Designing a minibinder against a bacterial FeoA family protein

The binder covers a surface of the FeoA family protein made up of an exposed β-strand, a helix on one side of it, and loops on the other. The strand offers backbone hydrogen bonds, while its surroundings mix nonpolar and charged side chains.

Target sequence: MAEVQDRTLRDVAIGDTATVRRLTGEGALKRHIMDMGITKGTSVFVRKVAPLGDPIEVTVRGYELSLRKSEAESILIG

Starting sequence of the 75-residue minibinder: GISEAELERYLAEYARDLDEGDGYLSIPGRRTEPDGSVRPKIILFSRPPSDAPLSAAERAEDLRVARRHIEDAFQ

Computed backbone of the complex, before any changes:
Amino acid sequence: MAEVQDRTLRDVAIGDTATVRRLTGEGALKRHIMDMGITKGTSVFVRKVAPLGDPIEVTVRGYELSLRKSEAESILIG
Amino acid sequence: GISEAELERYLAEYARDLDEGDGYLSIPGRRTEPDGSVRPKIILFSRPPSDAPLSAAERAEDLRVARRHIEDAFQ
């Protein structure tokens, strides 16, 4: 098997757009992310990452979202 | 940005959540684009997944990170 697996939003370079494959978190965080319309097939543009790696600022569905690193890690891309 | 009173209120809420074994903030905001248009913004900050209680030092650090995250997001 030579396939790359399980890339997350944290792995996406500044200036790139990625497509959400699925969410891996559980409980309230996953529910909140889904309620904002971030689900399979959603395009997410990584606009900025602060010098310490947090927040990660993304553009999605016409709004901006600031994420913690661990939150970005729960968003698998494909 | 955010006023000091609003920031302290959000941090107090988050600290209470941490003491209860949880931790989640969703803060509405706005970003003015370079062209002058205004885009809605949401600032998320949640406790990383863990079954272990936070030590006092870990709690203090997470609150410092939360403050910085919110302040940076409002710039």
């Amino acid at each position: 098997m030579a396939e790359v697996q399980d890339r997350t939003l944290r792995d996406v370079a500044i200036g790139d757009t990625a497509t959400v494959r699925r969410l891996t978190g559980e409980g309230a965080l996953k529910r909140h992310i889904m309620d904002m319309g971030i689900t399979k097939g959603t395009s997410v543009f990584v606009r900025k990452v602060a010098p310490l790696g947090d927040p990660i600022e993304v553009t999605v569905r016409g709004y901006e979202l600031s994420l913690r690193k661990s939150e970005a890690e729960s968003i698998l891309i494909g | 940005g955010i006023s000091e009173a609003e920031l302290e209120r959000y941090l107090a809420e988050y600290a209470r959540d941490l003491d209860e074994g949880d931790g989640y903030l969703s803060i509405p905001g706005r970003r003015t684009e370079p062209d002058g248009s205004v885009r809605p913004k949401i600032i998320l900050f949640s406790r990383p997944p863990s079954d272990a209680p936070l030590s006092a030092a870990e709690r203090a650090e997470d609150l410092r990170v939360a403050r910085r995250h919110i302040e940076d997001a409002f710039q």

The binder's second strand pairs with the target strand at Glu64 and Ser66. Its first strand reaches His32 in the target's helix, and its second helix lies against target Leu52, Pro55 and Arg68. All structures here are models, and the effects on binding are computed estimates that no experiment has tested. Each step mutates the parent sequence, meaning the best binder so far, and is judged against it. Mutations are carried forward only where stated.

Step 1 makes His69→Tyr in the binder's second helix, where histidine rests against target Pro55, Leu67 and Arg68. The variant is predicted to bind far worse. It has no reliable placement on the target, so the cause is uncertain, but the larger ring may fit poorly in these surroundings.

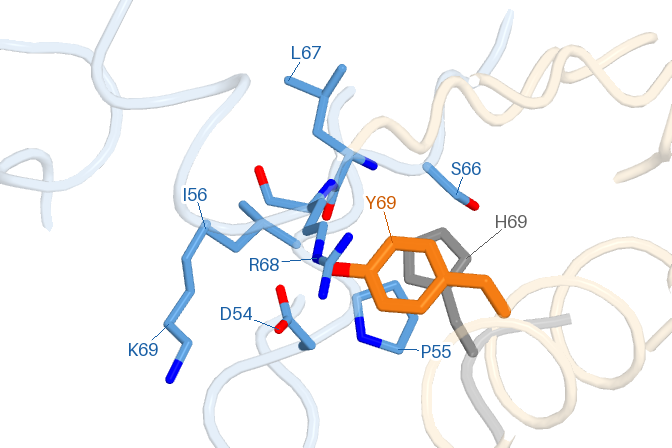
His69→Tyr overlaid on the parent's pose, with the old side chain gray, the new one orange, and target residues including Pro55, Leu67 and Arg68 blue. Throughout, dashed lines are the polar contacts of just the one model drawn; the description keeps to bonds found in a majority of the models.

Step 2 combines Pro40→Lys, Leu44→Arg and Ala73→Asn. Pro40 and Leu44 pair with the target backbone at Glu64 and Ser66, Leu44 also contacts target Met36, Leu65 and Leu67, and Ala73 only grazes the surface. The set is predicted to be strongly deleterious, and no dependable complex emerges. A charged arginine in a nonpolar patch is a plausible cause, though the three effects cannot be separated.

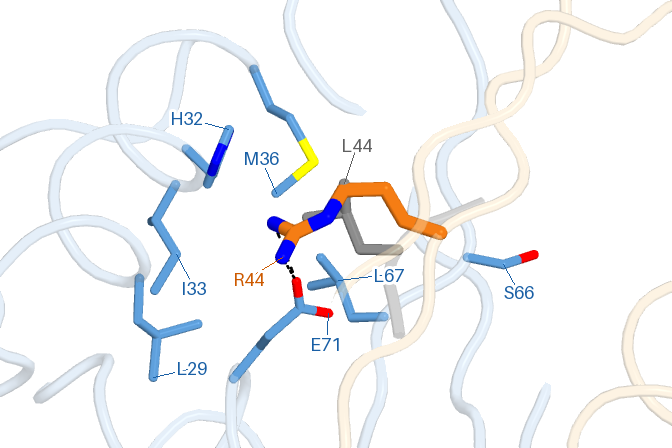
Leu44→Arg among target Leu29, Ile33, Met36 and Leu67.

Step 3 introduces Val65→Glu at a helical position that lightly brushes target Arg68. The mutation is predicted to be about neutral, and the parent sequence stays. Glu65 forms a salt bridge with that arginine, while binder Pro48 loses contact with it. An exposed ion pair may barely repay the cost of displacing water.

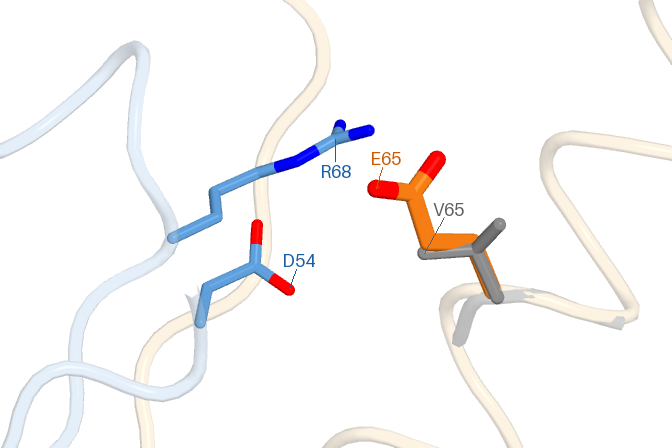
Val65→Glu near target Asp54 and Arg68.

In step 4, Tyr24→Asn, Leu44→Asn and Phe45→Gln replace strand residues that contact, respectively, target His32, the patch around Met36, and Arg68. The modelled interaction gets much weaker. No clear binding geometry remains, perhaps because polar amides cannot replace the nonpolar surface of a leucine and two rings.

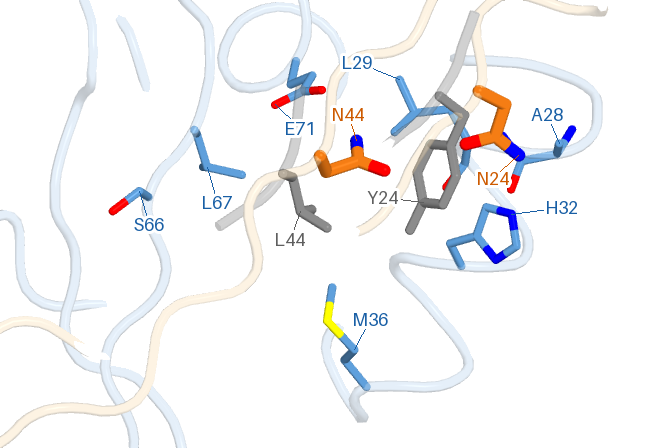
Leu44→Asn and Tyr24→Asn overlaid on the parent's pose, with target His32, Met36 and Leu67.

Step 5 makes Tyr24→Met, Ile42→Trp and Arg68→Trp in the binder. Tyr24 touches target His32, Ile42 sits in the paired strand against target Met36 and Leu65, and binder Arg68 meets target Leu52. This variant is a far poorer predicted binder, with no trustworthy placement. A bulky tryptophan at position 42 could push the strands apart, although the other mutations may contribute.

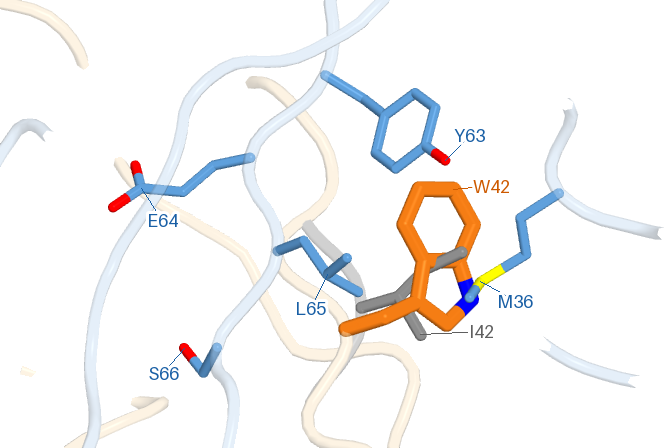
Ile42→Trp overlaid on the parent's pose, with target Met36, Tyr63 and Leu65.

Step 6 makes Ser26→Thr in the first strand, where serine has no consistent contact with the target. The mutation is predicted to be beneficial and joins the parent sequence. Thr26 only grazes target Met36, but binder Asp22 gains a contact with target Ala28 and a salt bridge to target Arg31, while Leu44 trades target Leu65 for Glu71. Threonine is β-branched and favors strands, so it may help indirectly by steadying the sheet.

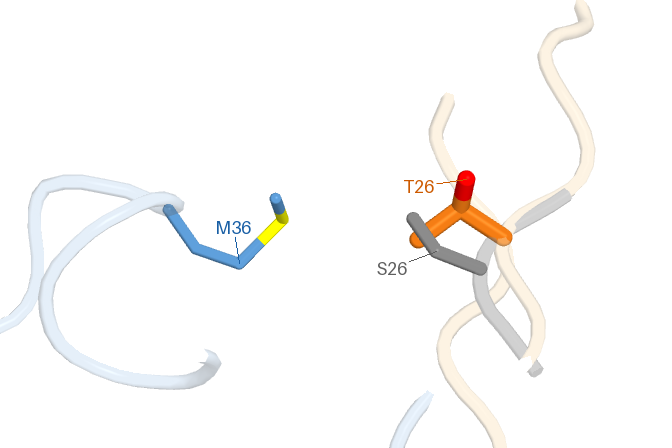
Ser26→Thr near target Met36.

Step 7 tries His69→Tyr on this new parent, whose histidine still contacts target Pro55, Leu67 and Arg68. Predicted binding is again much weaker, and the complex is poorly defined. Thr26, over in the sheet, apparently does little to accommodate the tyrosine.

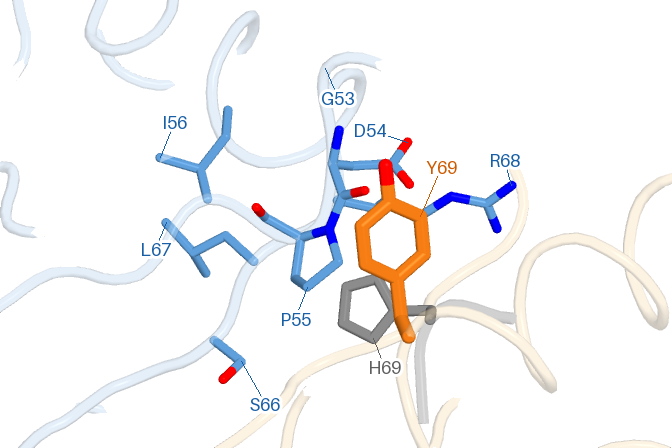
His69→Tyr overlaid on the parent's pose, with target Asp54, Pro55 and Arg68.

Step 8 makes Val65→Tyr, replacing the valine at the fringe of target Arg68. The variant is predicted to bind far more weakly. Without a reliable complex, the contacts offer no explanation, though a large ring could crowd this part of the interface.

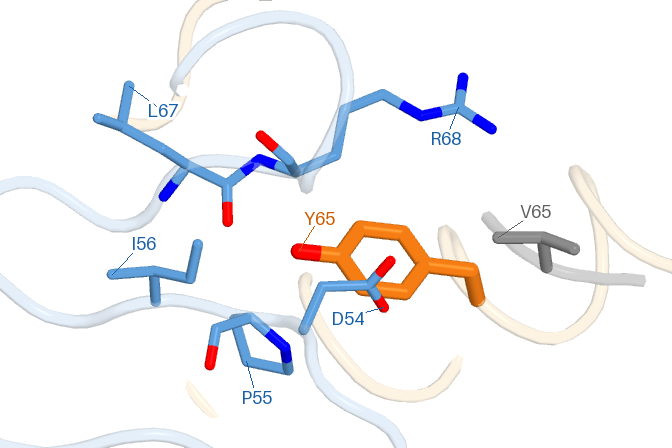
Val65→Tyr overlaid on the parent's pose, with target Asp54, Pro55 and Arg68.

Step 9 changes the same lightly contacting residue by Val65→Glu, now alongside Thr26. The result is a poorer predicted binder. The salt bridge to target Arg68 returns, and binder Arg68 gains a hydrogen bond to the backbone of target Asp54. However, Asp22 loses its contacts with target Ala28 and Arg31, and binder Ser46 no longer rests against target Glu71. The Asp22 contacts were not there to lose in step 3, which may explain the different outcome.

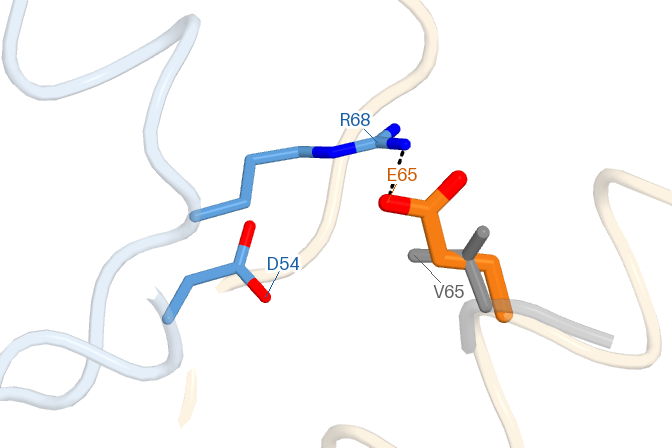
Val65→Glu beside target Asp54 and Arg68.

Step 10 combines Pro40→Arg, Leu44→Ile and His69→Leu. The first two residues pair with the target strand, Leu44 also touches target Leu67 and Glu71, and His69 lies against target Pro55, Leu67 and Arg68. Together the mutations are predicted to be strongly deleterious, leaving no convincing arrangement. Altered branching at position 44 or loss of the ring at 69 could spoil the fit, but neither is isolated.

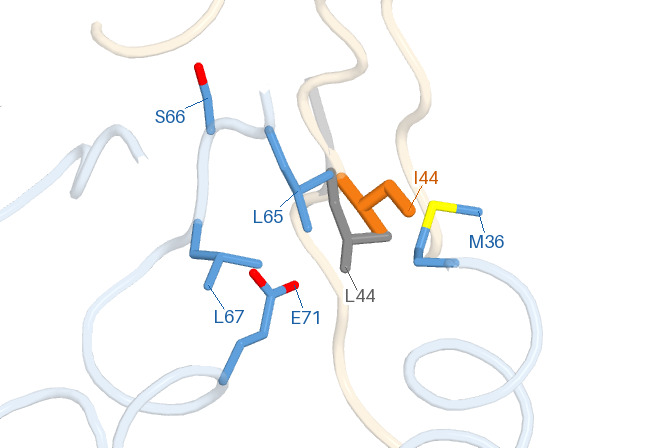
Leu44→Ile overlaid on the parent's pose, with target Met36, Leu67 and Glu71.

Step 11 makes Asp22→Glu, Tyr24→Phe and Lys41→Phe. Asp22, in a loop, engages target Ala28, Arg31 and His32, Tyr24 also touches His32, and Lys41 forms a salt bridge with target Glu57. The modelled interaction gets far weaker. Phe24 contacts target Leu29 and His32, but Glu22 holds no steady contact, and Phe41 merely skims target Tyr63 and Glu64. The lost salt bridges probably outweigh the added nonpolar contact.

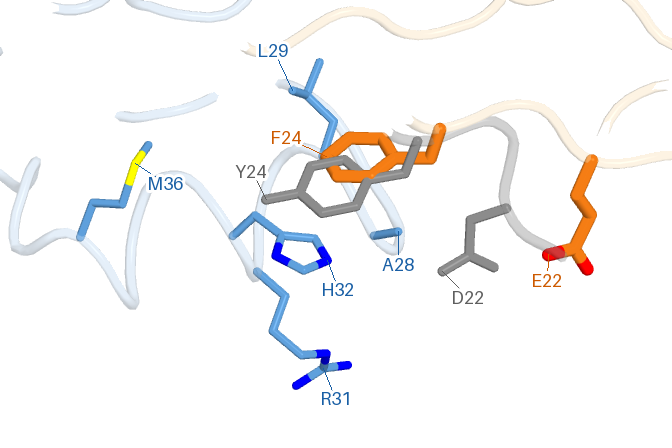
Tyr24→Phe and Asp22→Glu beside target Ala28, Leu29, Arg31 and His32.

Step 12 makes Arg31→Trp in the binder's first strand, where arginine lies against target Glu64 and the like-charged target Arg47. The variant is predicted to bind worse. Tryptophan keeps both contacts and removes the repulsion, yet Asp22 loses its hold on target Ala28 and Arg31. That distant loss, or the loss of a positive charge beside Glu64, may cancel any local benefit.

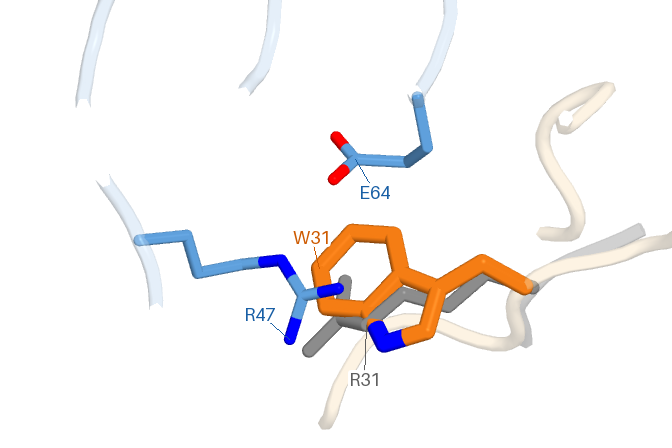
Binder Arg31→Trp with target Arg47 and Glu64.

Step 13 alters the second strand with Lys41→Arg, Ile42→Leu and Phe45→Tyr. Lys41 pairs with target Glu57, Ile42 contacts target Met36, Tyr63 and Leu65, and Phe45 leans on target Arg68. Although each exchange is conservative, predicted binding is far worse and the binder's position is uncertain. This strand may depend on side-chain shape as well as chemical class.

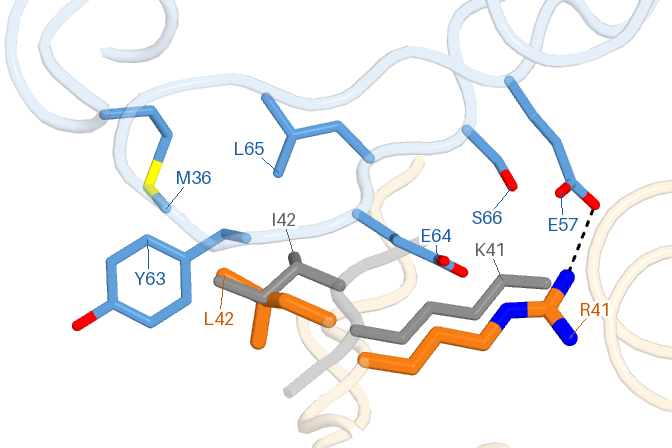
Ile42→Leu and Lys41→Arg with target Met36, Glu57 and Leu65.

Step 14 brings together Ser46→Gln, Arg47→Gln and Val65→Glu in the binder. Ser46 hydrogen-bonds to target Arg68 and Glu71, whereas the other two only brush that arginine. The combination is predicted to be strongly deleterious, with no well-defined complex. Glutamine may be too long to reproduce serine's hydrogen bonds, and Val65→Glu is already unfavorable alone in this parent.

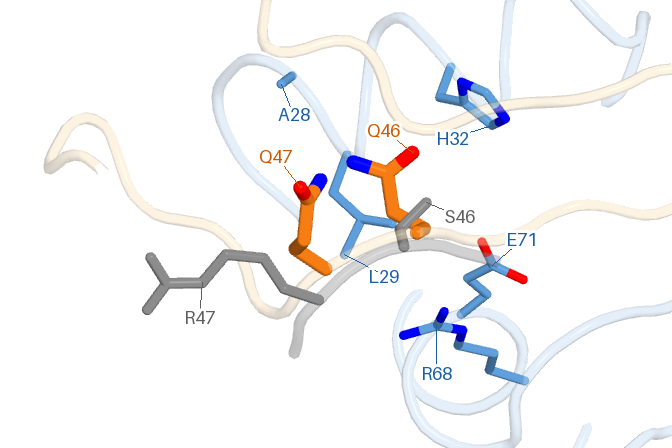
Binder Ser46→Gln and Arg47→Gln near target Leu29, Arg68 and Glu71.

Step 15 makes His69→Ile at the site bordered by target Pro55, Leu67 and Arg68. This is a much poorer predicted binder that cannot be placed with confidence. A branched aliphatic side chain may be an inadequate substitute for a flat, polar ring.

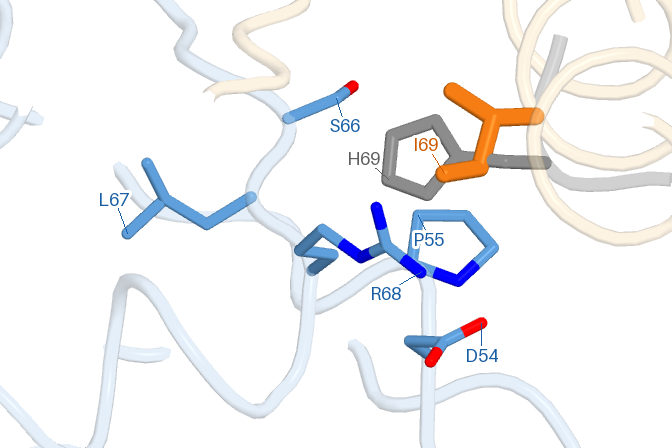
His69→Ile overlaid on the parent's pose, with target Pro55, Leu67 and Arg68.

Step 16 combines Arg31→Glu, Asp62→Arg and His69→Leu. Binder Arg31 neighbors target Arg47 and Glu64, Asp62 forms a salt bridge with target Arg68, and His69 touches that same arginine. The modelled interaction weakens greatly, and no reliable geometry results. Reversing the charge at position 62 would turn attraction into repulsion, although losing the histidine could matter as much.

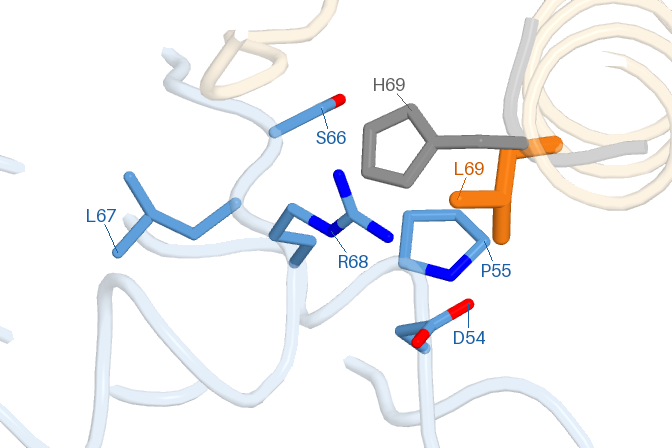
His69→Leu overlaid on the parent's pose, with target Pro55, Leu67 and Arg68.

Step 17 makes His69→Ser, removing the ring that contacts target Pro55, Leu67 and Arg68. The variant is predicted to bind far more weakly and has no clear docking position. Serine can form hydrogen bonds but is probably too small to fill the site.

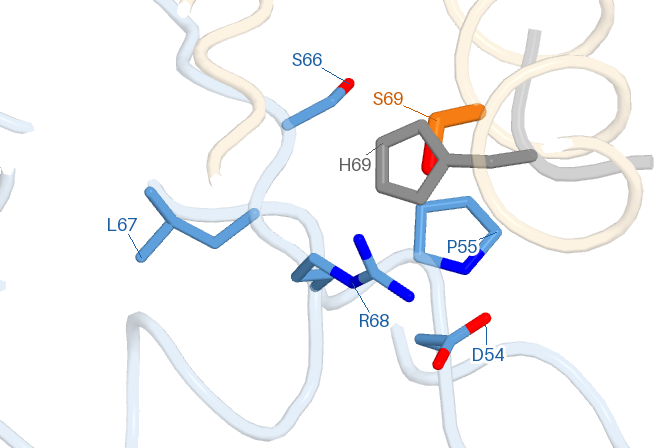
His69→Ser overlaid on the parent's pose, with target Pro55, Ser66 and Arg68.

Step 18 makes Val65→Glu, His69→Tyr and Glu71→Leu in the binder's second helix. Val65 grazes target Arg68, His69 contacts target Pro55, Leu67 and Arg68, and binder Glu71 has no steady partner on the target. The variant is predicted to bind more tightly, and all three mutations enter the parent sequence. Tyr69 keeps the histidine's contacts, adds target Asp54 and Ser66, and hydrogen-bonds to the target backbone from Ser66 to Arg68. Glu65 only skims target Arg68, and Leu71 makes no steady contact.

Elsewhere, Tyr24 gains target Ala28 and Leu29, and Thr26 hydrogen-bonds to target His32, while Asp22 loses target Ala28 and Arg31 and Leu44 loses target Leu67. Both His69→Tyr and Val65→Glu are predicted to be deleterious alone in the same parent, so the gain depends on context. The mutations may together shift the helix enough to seat the tyrosine, but Leu71 is never tested alone and none can take sole credit.

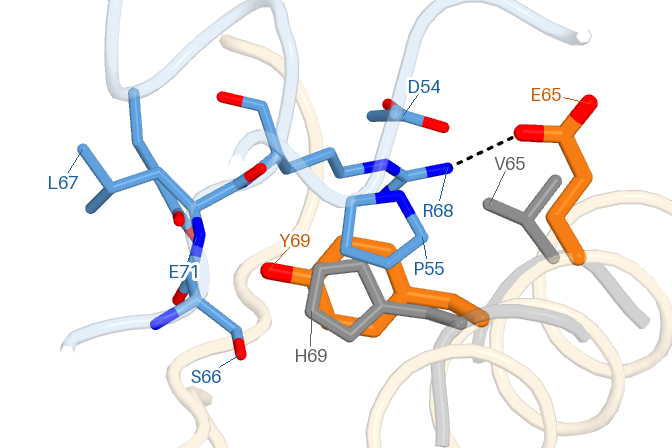
His69→Tyr and Val65→Glu with target Asp54, Pro55, Ser66, Leu67 and Arg68.

Step 19 combines Lys41→Arg, Asp62→Phe and Tyr69→Leu. Lys41 and Asp62 form salt bridges with target Glu57 and Arg68, respectively, and Tyr69 makes the contacts just described. The set is predicted to be strongly deleterious, with no dependable complex. Phenylalanine cannot keep the salt bridge, nor leucine the side-chain hydrogen bonds, and either loss could contribute.

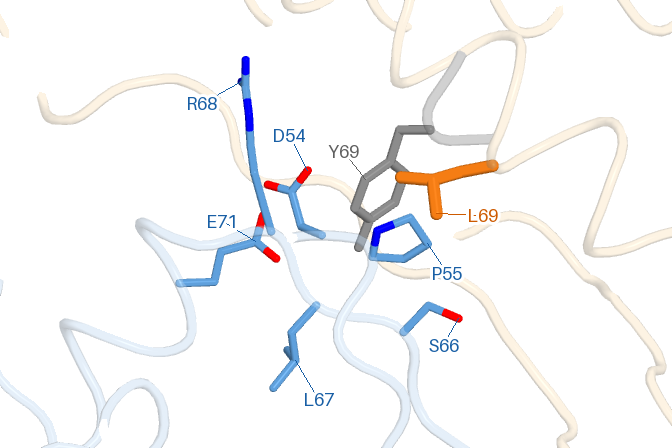
Tyr69→Leu overlaid on the parent's pose, with target Pro55, Ser66, Leu67 and Arg68.

The best design is therefore that of step 18, carrying Ser26→Thr, Val65→Glu, His69→Tyr and Glu71→Leu. It is a far better predicted binder than the starting design, and its interface is modelled with confidence.

Final sequence: GISEAELERYLAEYARDLDEGDGYLTIPGRRTEPDGSVRPKIILFSRPPSDAPLSAAERAEDLREARRYILDAFQ

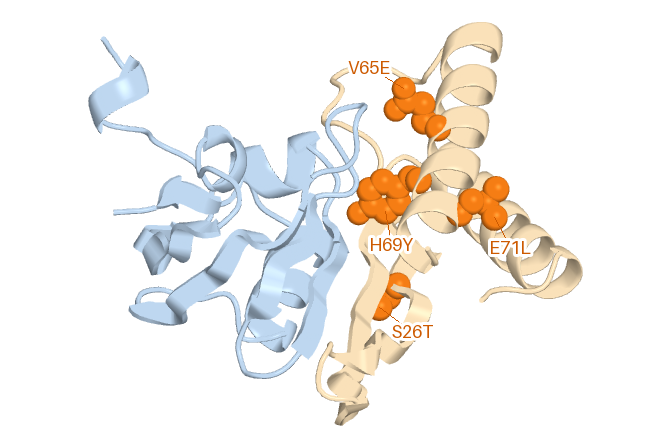
The whole final complex, with the target pale blue, the binder pale orange, and side chains that differ from the start as orange spheres.

For this target, the predictions favor a binder strand paired with the backbone of target Glu64 and Ser66. Along it, they favor nonpolar Ile42 against target Met36, Tyr63 and Leu65, Leu44 against target Leu29 and Ile33, Phe45 on target Arg68, and a small, polar Ser46 bonded to target Glu71. Complementary charges accompany them, with Lys41 facing target Glu57 and Asp62 facing target Arg68. These positions are mutated only in groups, so their individual requirements are inferred. In the first strand, threonine is preferred to serine at position 26, and Tyr24 covers the target's helix.

At binder position 69 the predictions favor a ring capable of hydrogen bonding, either histidine or, in the company of Glu65 and Leu71, tyrosine. They disfavor small or aliphatic residues there, tyrosine at 65, tryptophan at 31, and combinations that remove the salt bridges or put polar or bulky groups at the strand's nonpolar positions.